Our starting design is a 67-residue minibinder that lays two helices against a TetR-family transcriptional regulator from Alphaproteobacteria. Every structure and binding effect here is a prediction model's presumably reasonable guess, and none is measured.

Here is the target: MPRPRSISDEALLDAALGLMARTGPEGLSFAALSSASGLAPATLVQRFGSRDRLMEAALLRAWDRLDAETAAADADCPVTPQGAVALLVRLSGAPDGPDTHGEGLLLLREDFRRPVLRARGAAWGTALATALGRRIAPGNPKSVALGRLMASQWQGAVIWWGFSRTGTLAETVSAELSAWLRLTARA

And here is the starting binder: MTREELEELFTELVIEFGNAIQPKSTKYREALYRDGGDEAEEAKRDFDEMVRFYMRRFNEVSREIDR

The predicted pose of the binder on its target:
Amino acid sequence: MPRPRSISDEALLDAALGLMARTGPEGLSFAALSSASGLAPATLVQRFGSRDRLMEAALLRAWDRLDAETAAADADCPVTPQGAVALLVRLSGAPDGPDTHGEGLLLLREDFRRPVLRARGAAWGTALATALGRRIAPGNPKSVALGRLMASQWQGAVIWWGFSRTGTLAETVSAELSAWLRLTARA
Amino acid sequence: MTREELEELFTELVIEFGNAIQPKSTKYREALYRDGGDEAEEAKRDFDEMVRFYMRRFNEVSREIDR
């Protein structure tokens, strides 16, 4: 017999993401989520089944949010090459964007280990490549491929900034992707 | 303004936007993860308002470049 729910599954999953953002995947437990939400551990087990399934649900929630952020940026940013750089800077600073504090790499490892999360990452990568491609190579049959190259360049810039910490991430992404555009336009 | 000046202005706005977005994004993310209540809703509205401001500026400058 179903009961009224006082806290939505989405709110509980956001709380779970918060626990993992602070301590990585090992910070997630039903006891910790019980303390954060006020729900009894048995109620949380009833909703999510196991810690492993809770973690997967939380990471799927994070992909849902990143998909929404990417779609919004695609709708809002100018459809121009410069707009593609603005789009990537927007994602770089977004709540579910690249983790500048290091715990995101531990969560990304979980994304790679789980087939359903890998599939979400692949789908997101295609959506991003499409959004970038229509800005940098409109009407070109290779637009998505060119967008994917730009996305790969962006991911590299974020990784190298993570090591160097020289300037802000926004400065690095803007400078490197703008330079990449100038070099590839000549090709 | 010349095309080159407009393109430089756009680049400067992108950097300004990126430096503005990160503290507001962090505030929203942390409020959302803490309890997701009124604080998170207020932080989201503040974040969204700042994003809308910069998207408007980007589109204005982009239209001038294409003129």
């Amino acid at each position: 017999m179903p009961r009224p729910r006082s806290i939505s599954d989405e709110a509980l999953l956001d709380a779970a993401l918060g626990l993992m953002a602070r301590t990585g995947p090992e910070g997630l437990s039903f006891a910790a989520l019980s303390s954060a939400s006020g729900l009894a551990p048995a109620t949380l087990v009833q909703r999510f089944g196991s810690r492993d399934r809770l973690m997967e649900a939380a990471l799927l929630r994070a992909w849902d949010r990143l998909d929404a952020e990417t779609a919004a940026a695609d709708a809002d940013c100018p459809v121009t090459p410069q707009g593609a750089v603005a789009l990537l800077v927007r994602l770089s600073g977004a709540p579910d964007g690249p983790d500048t504090h290091g715990e995101g790499l531990l969560l990304l490892r979980e994304d790679f280990r789980r087939p359903v999360l890998r599939a979400r990452g692949a789908a997101w990568g295609t959506a991003l490549a499409t959004a970038l491609g229509r800005r940098i190579a409109p009407g070109n049959p290779k637009s998505v491929a060119l967008g994917r190259l730009m996305a790969s360049q962006w991911q590299g810039a974020v990784i190298w900034w993570g090591f160097s910490r020289t300037g802000t991430l926004a400065e690095t992404v803007s400078a490197e992707l703008s330079a990449w555009l100038r070099l590839t336009a000549r090709a | 303004m010349t095309r080159e000046e407009l393109e430089e202005l756009f680049t400067e706005l992108v950097i300004e936007f990126g430096n503005a977005i990160q503290p507001k994004s962090t505030k929203y993310r942390e409020a959302l993860y803490r309890d997701g209540g009124d604080e998170a809703e207020e932080a989201k509205r503040d974040f969204d308002e700042m994003v809308r401001f910069y998207m408007r500026r980007f589109n204005e400058v982009s239209r001038e470049i294409d003129r």

On the binder's first helix, Phe10, Val14 and Phe17 follow the target from Pro78 to Arg90. Farther along, binder Ser25, Tyr28 and Arg29 surround target Pro95, while the second helix covers target residues 76 to 78. Each mutant is compared with the baseline, our best design so far, and all substitutions are in the binder.

## Mutant 1

We change glutamate 7 to isoleucine, glycine 18 to tyrosine, tyrosine 28 to alanine and phenylalanine 58 to proline, and predicted affinity decreases sharply. No reliable pose emerges. Alanine removes a ring from target Pro95 and proline may disrupt the second helix, but we cannot separate the effects.

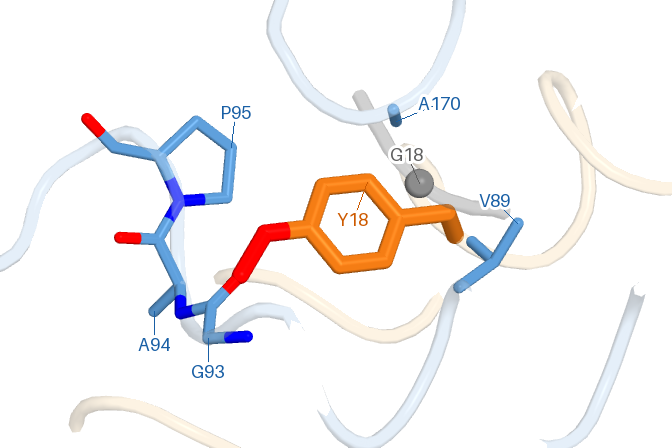
Glycine 18 to tyrosine near target Val89 and Ala170, with old in gray, new in orange and target in blue. The close-ups each come from a single predicted structure, whose polar contacts are dashed; the text goes by what most predictions agree on, which may be fewer bonds.

## Mutant 2

With aspartate 35 to glycine and phenylalanine 58 to leucine, predicted affinity increases greatly, giving a new baseline. Loop position 35 has no stable contact either way, and leucine only grazes target Pro78 and Ala86, where phenylalanine rested. The contacts don't explain this gain.

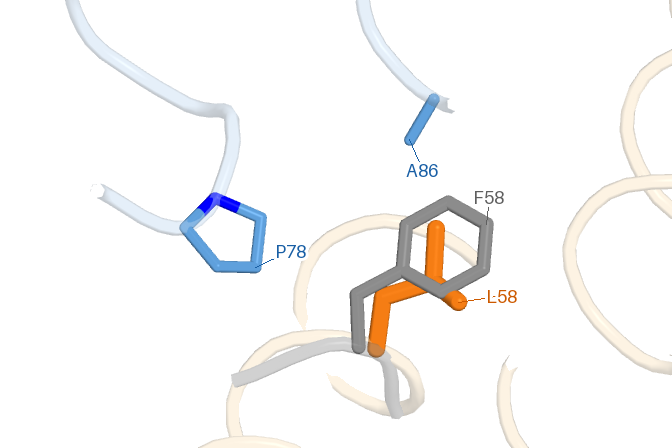
Phenylalanine 58 to leucine beside target Pro78 and Ala86.

## Mutant 3

Phenylalanine 17 to glutamate and serine 62 to leucine decrease predicted affinity steeply, leaving the pose uncertain. The originals touched target Arg90 and Pro78, respectively. Despite its complementary charge, glutamate may poorly replace a ring lying against arginine.

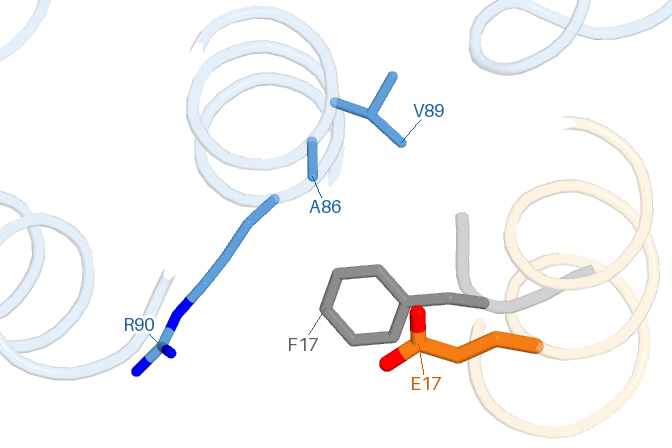
Phenylalanine 17 to glutamate near target Arg90, overlaid on the earlier pose.

## Mutant 4

Next come valine 14 to lysine and leucine 58 to arginine. Predicted affinity decreases greatly, with no convincing placement. Valine sat against target Ala86 and Val89, and leucine near Pro78, a nonpolar surface that probably accommodates charges badly.

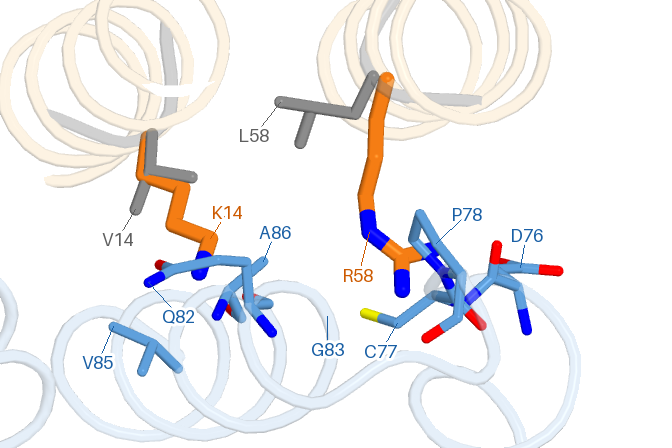
Valine 14 to lysine and leucine 58 to arginine near target Pro78 and Ala86, overlaid on the earlier pose.

## Mutant 5

Isoleucine 15 to leucine, paired with glutamine 22 to tyrosine, decreases predicted affinity. The differently branched leucine keeps target Glu171 but loses Ser174, while tyrosine gives up glutamine's light touch on target Ser92 and Gly93. New contacts elsewhere apparently don't compensate.

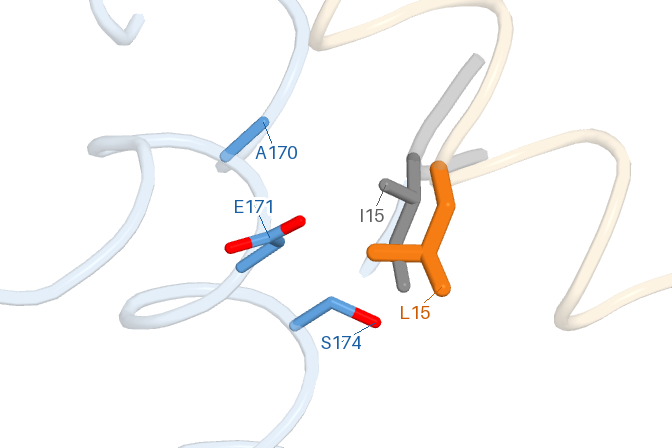
Isoleucine 15 to leucine beside target Glu171 and Ser174.

## Mutant 6

Now take glycine 35 to valine, phenylalanine 47 to tyrosine, asparagine 59 to phenylalanine and serine 62 to tyrosine. Predicted affinity increases, and all four enter the baseline.

Tyr47 keeps target Pro95 while its added hydroxyl hydrogen-bonds to target Glu69. The larger Tyr62 spans target Pro78 and Thr80. Val35 reaches target Ile7 and Ser37, and Phe59 trades a hydrogen bond to target Asp76 for contact with Cys77.

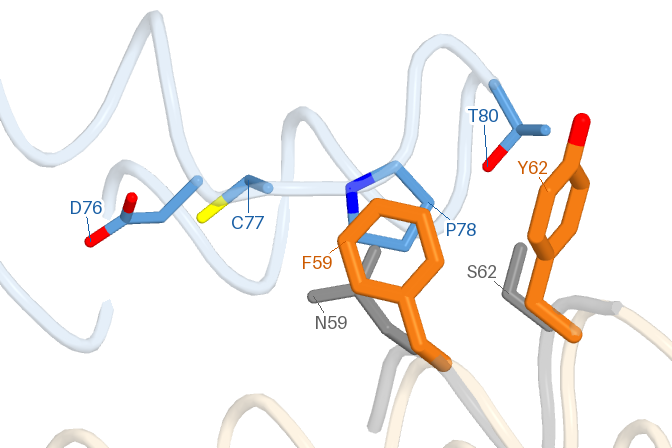
Asparagine 59 to phenylalanine and serine 62 to tyrosine around target Pro78.

## Mutant 7

Combining asparagine 19 to tyrosine, arginine 29 to serine, leucine 32 to tyrosine and phenylalanine 59 to valine decreases predicted affinity sharply. Tyr32 gains hydrogen bonds to target Asp14 and Arg65. However, positions 19 and 29 lose theirs to target Thr168 and His101, and the small Val59 scarcely reaches target Pro78.

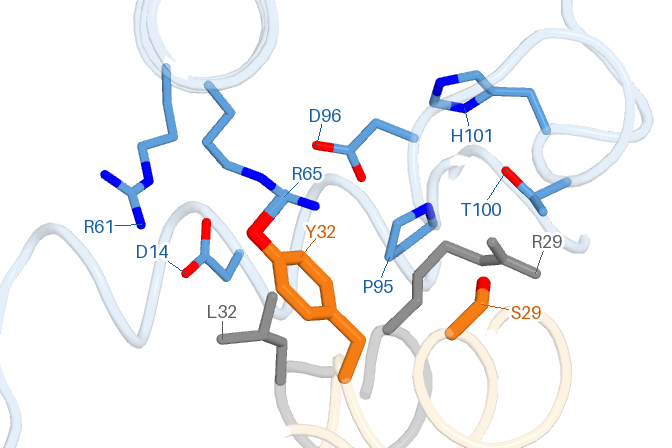
Leucine 32 to tyrosine and arginine 29 to serine near target Asp14, Arg65 and His101.

## Mutant 8

For phenylalanine 17 to arginine with isoleucine 21 to histidine, the decrease in predicted affinity is large. Both originals rested on target Arg90. Arg17 hydrogen-bonds to the target's Ala86 backbone but brings positive charge beside Arg90, a likely repulsion. His21 merely brushes target Gly93.

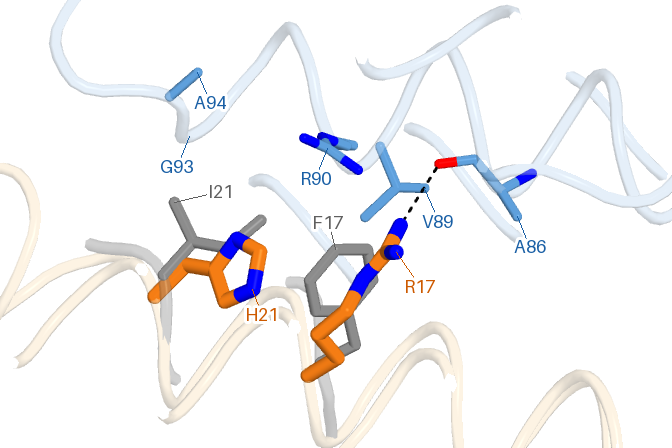
Phenylalanine 17 to arginine and isoleucine 21 to histidine near target Arg90 and Gly93.

## Mutant 9

We try isoleucine 21 to leucine and arginine 29 to phenylalanine, and predicted affinity decreases greatly. Leu21 loses target Gly93, while Phe29 exchanges a hydrogen bond to target His101 for packing against Gly18, Ala21 and Pro95. The binder shifts and its Tyr33 leaves target Leu17 and Ala21, perhaps crowded out by the new ring.

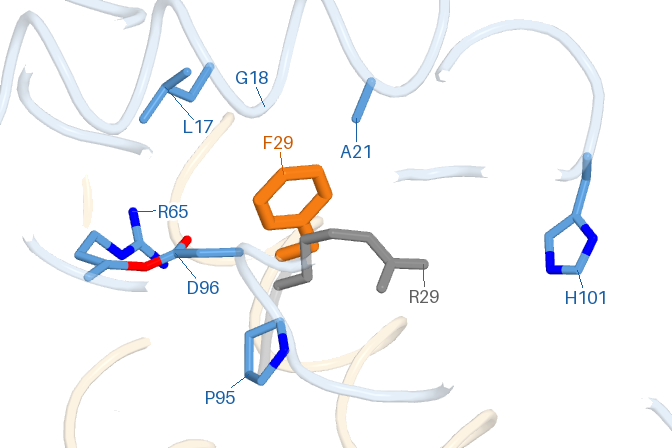
Arginine 29 to phenylalanine near target Gly18, Ala21 and Pro95.

## Mutant 10

Tyrosine 28 to isoleucine and tyrosine 47 to isoleucine bring a steep decrease in predicted affinity, with no dependable pose. Both rings lay against target Pro95. Isoleucine offers neither a flat face for proline nor a hydroxyl for target Glu69, which may explain the loss.

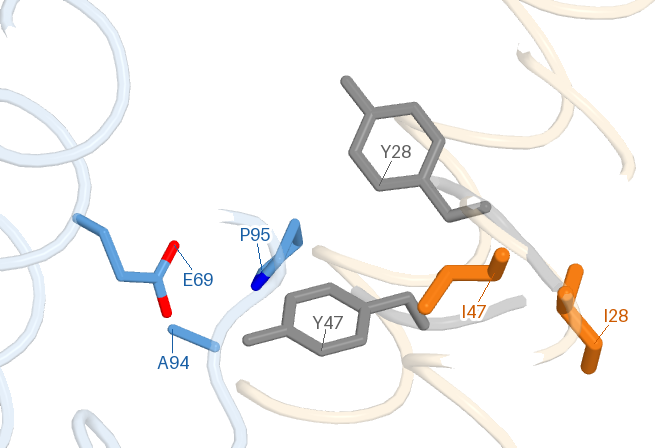
Tyrosines 28 and 47 to isoleucine near target Glu69 and Pro95, overlaid on the earlier pose.

## Mutant 11

After phenylalanine 10 to histidine and tyrosine 28 to valine, predicted affinity decreases. The more polar histidine keeps target Gln82 but loses Pro78. Valine still touches target Pro95, though elsewhere binder Tyr47 loses its hydrogen bond.

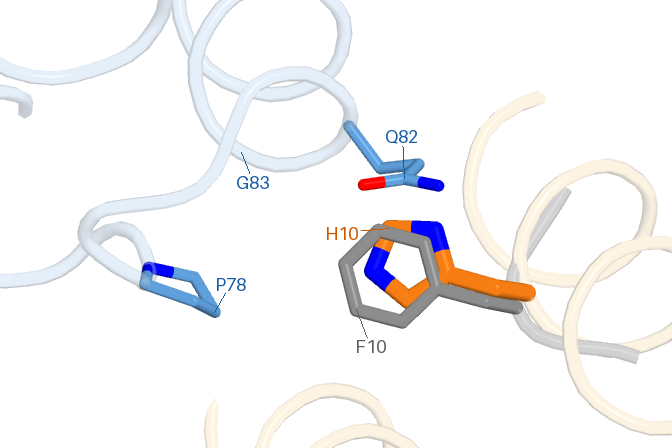
Phenylalanine 10 to histidine beside target Pro78 and Gln82.

## Mutant 12

Returning valine 35 to glycine and phenylalanine 59 to asparagine increases predicted affinity, and this becomes the baseline. The loop gives up its packing, while asparagine's amide regains the hydrogen bond to target Asp76's backbone. Only Tyr47 and Tyr62 remain from mutant 6, suggesting that this pair supplied that gain.

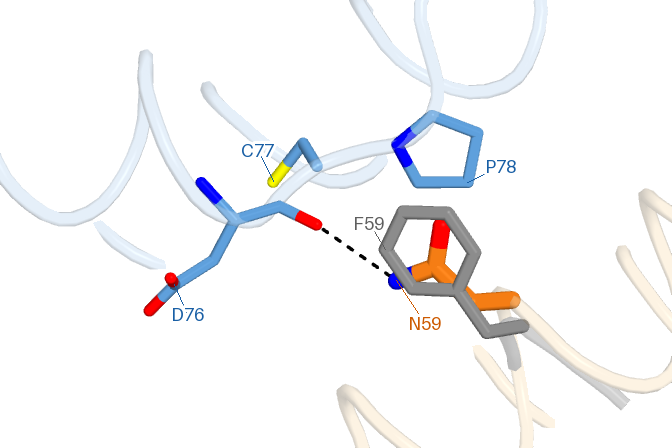
Phenylalanine 59 to asparagine beside target Asp76, Cys77 and Pro78.

## Mutant 13

Leucine 32 to phenylalanine and methionine 55 to arginine decrease predicted affinity sharply. Position 32 keeps its partners. Arg55 forms a salt bridge with target Asp76 but loses methionine's contact with Cys77, and packing thins elsewhere, possibly outweighing the charge pair.

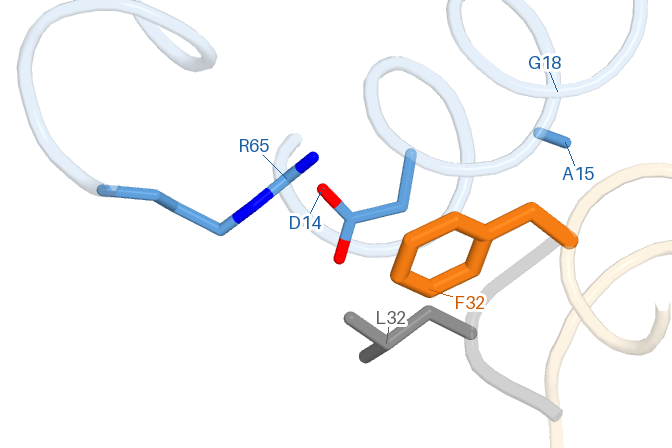
Leucine 32 to phenylalanine beside target Asp14 and Arg65.

## Mutant 14

Here we have glutamine 22 to threonine, serine 25 to tyrosine, leucine 32 to histidine and valine 51 to glutamate. Predicted affinity decreases greatly, and the pose is unresolved. The small Ser25 hydrogen-bonded to target Gly93's backbone, where tyrosine may not fit, although any of the four could contribute.

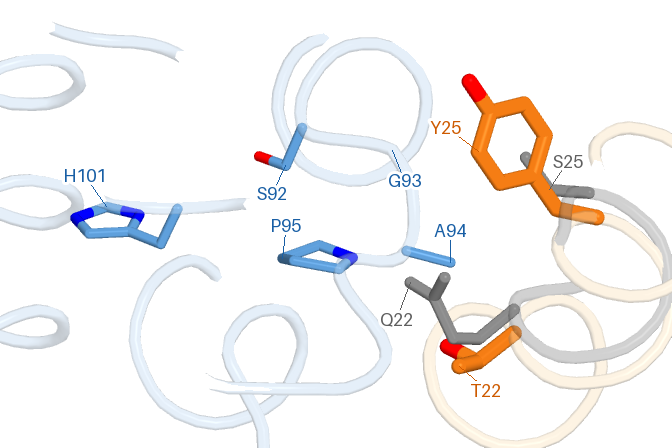
Serine 25 to tyrosine and glutamine 22 to threonine near target Gly93 and Pro95.

## Mutant 15

Together, phenylalanine 10 to tryptophan, isoleucine 15 to alanine, tyrosine 33 to leucine and tyrosine 62 to serine decrease predicted affinity steeply. The binder adopts a different pose, with positions 10 and 62 leaving target Pro78 for Arg109. Altering so many packing residues probably undermines the original fit.

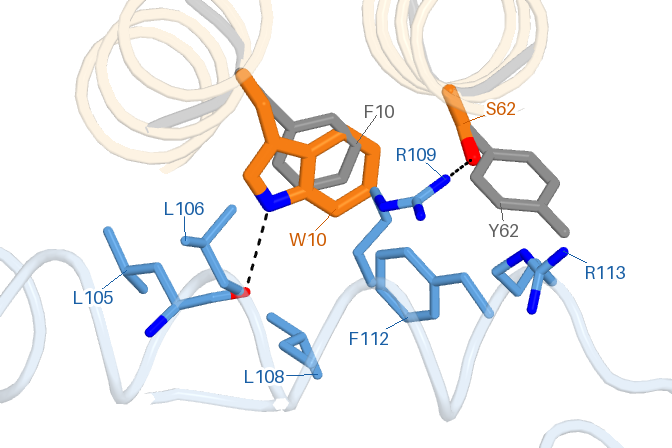
Phenylalanine 10 to tryptophan and tyrosine 62 to serine near target Arg109, with the old binder overlaid on the new pose.

## Mutant 16

With isoleucine 21 to leucine, leucine 32 to asparagine, tyrosine 47 to tryptophan and methionine 55 to lysine, predicted affinity decreases. Trp47 keeps target Pro95 but loses the Glu69 hydrogen bond, and Asn32 loses target Arg65. Leu21 adds target Arg90, while Lys55, like arginine earlier, trades target Cys77 for a salt bridge to Asp76.

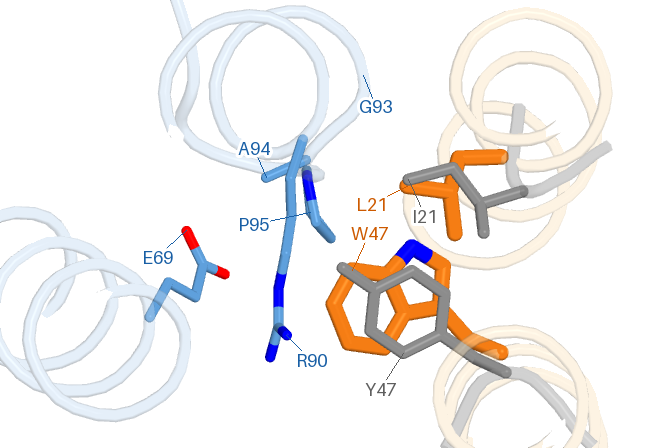
Tyrosine 47 to tryptophan and isoleucine 21 to leucine near target Glu69, Arg90 and Pro95.

## Mutant 17

Asparagine 19 to arginine and tyrosine 33 to leucine produce a large decrease in predicted affinity. Arginine swaps the hydrogen bond to target Thr168 for a salt bridge with Glu171. Leucine leaves the patch at target Leu17, Gly18 and Ala21, which seems better suited to a broad ring.

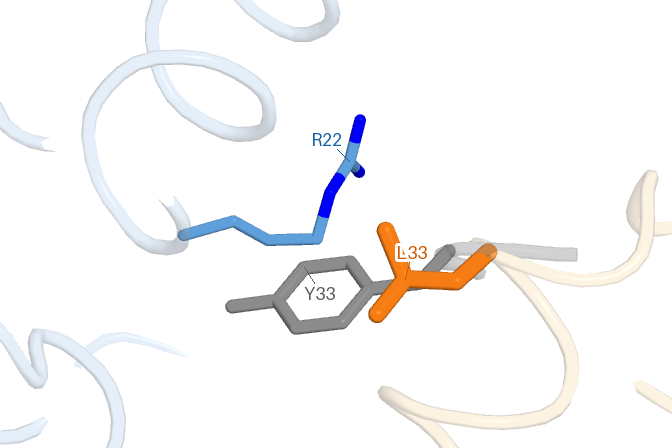
Tyrosine 33 to leucine near target Arg22, with the old binder overlaid on the new pose.

## Mutant 18

When we change tyrosine 33 to arginine and asparagine 59 to aspartate, predicted affinity decreases. Arg33 approaches the like charge of target Arg22. Asp59 loses target Asp76 and Pro78, plausibly because its carboxylate cannot donate asparagine's hydrogen bond.

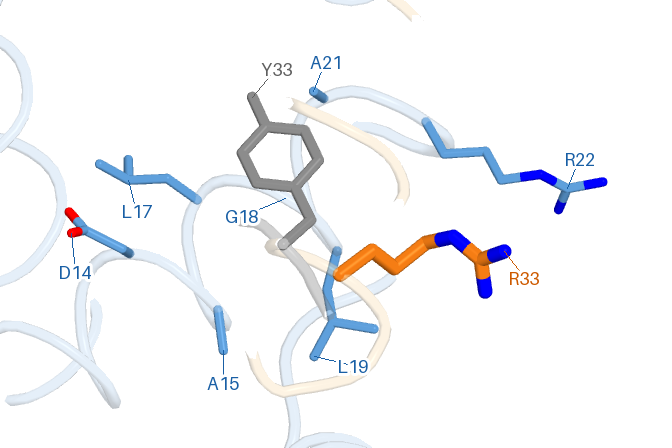
Tyrosine 33 to arginine near target Gly18, Leu19 and Arg22.

## What the predictions favor

Our best design is mutant 12: MTREELEELFTELVIEFGNAIQPKSTKYREALYRGGGDEAEEAKRDYDEMVRFYMRRLNEVYREIDR

It carries aspartate 35 to glycine, phenylalanine 47 to tyrosine, phenylalanine 58 to leucine and serine 62 to tyrosine. Its interface is confidently modelled, and its predicted affinity is far above the start's.

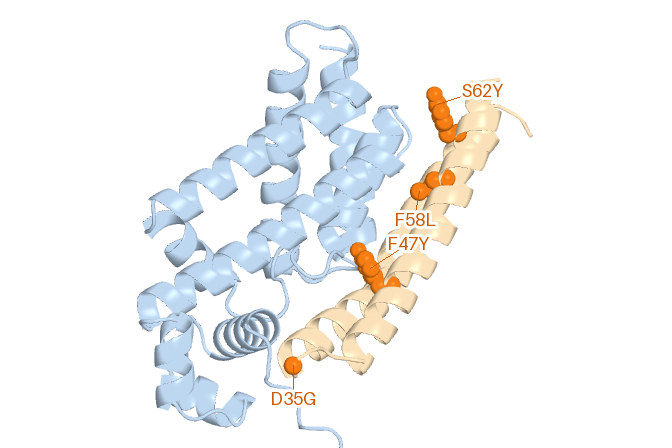
The final complex, with target pale blue, binder pale orange and substituted side chains as orange spheres.

The predictions favor nonpolar side chains at binder positions 10, 14, 15, 17 and 21, with tyrosines at 28 and 33 covering target Pro95 and the patch around Gly18. On the second helix, they favor Met55, Leu58 and Tyr62 around the target's Pro78 loop, and in the binder's own loop, glycine at 35. The preferred hydrogen-bonding side chains are neutral: binder Asn19, Ser25, Tyr47 and Asn59 meet target Thr168, Gly93, Glu69 and Asp76, respectively.

Because substitutions come in groups, these individual preferences are inferences. Still, the predictions argue against proline within a helix, stripping the rings from target Pro95, and placing charges at packing positions, even where a salt bridge can form.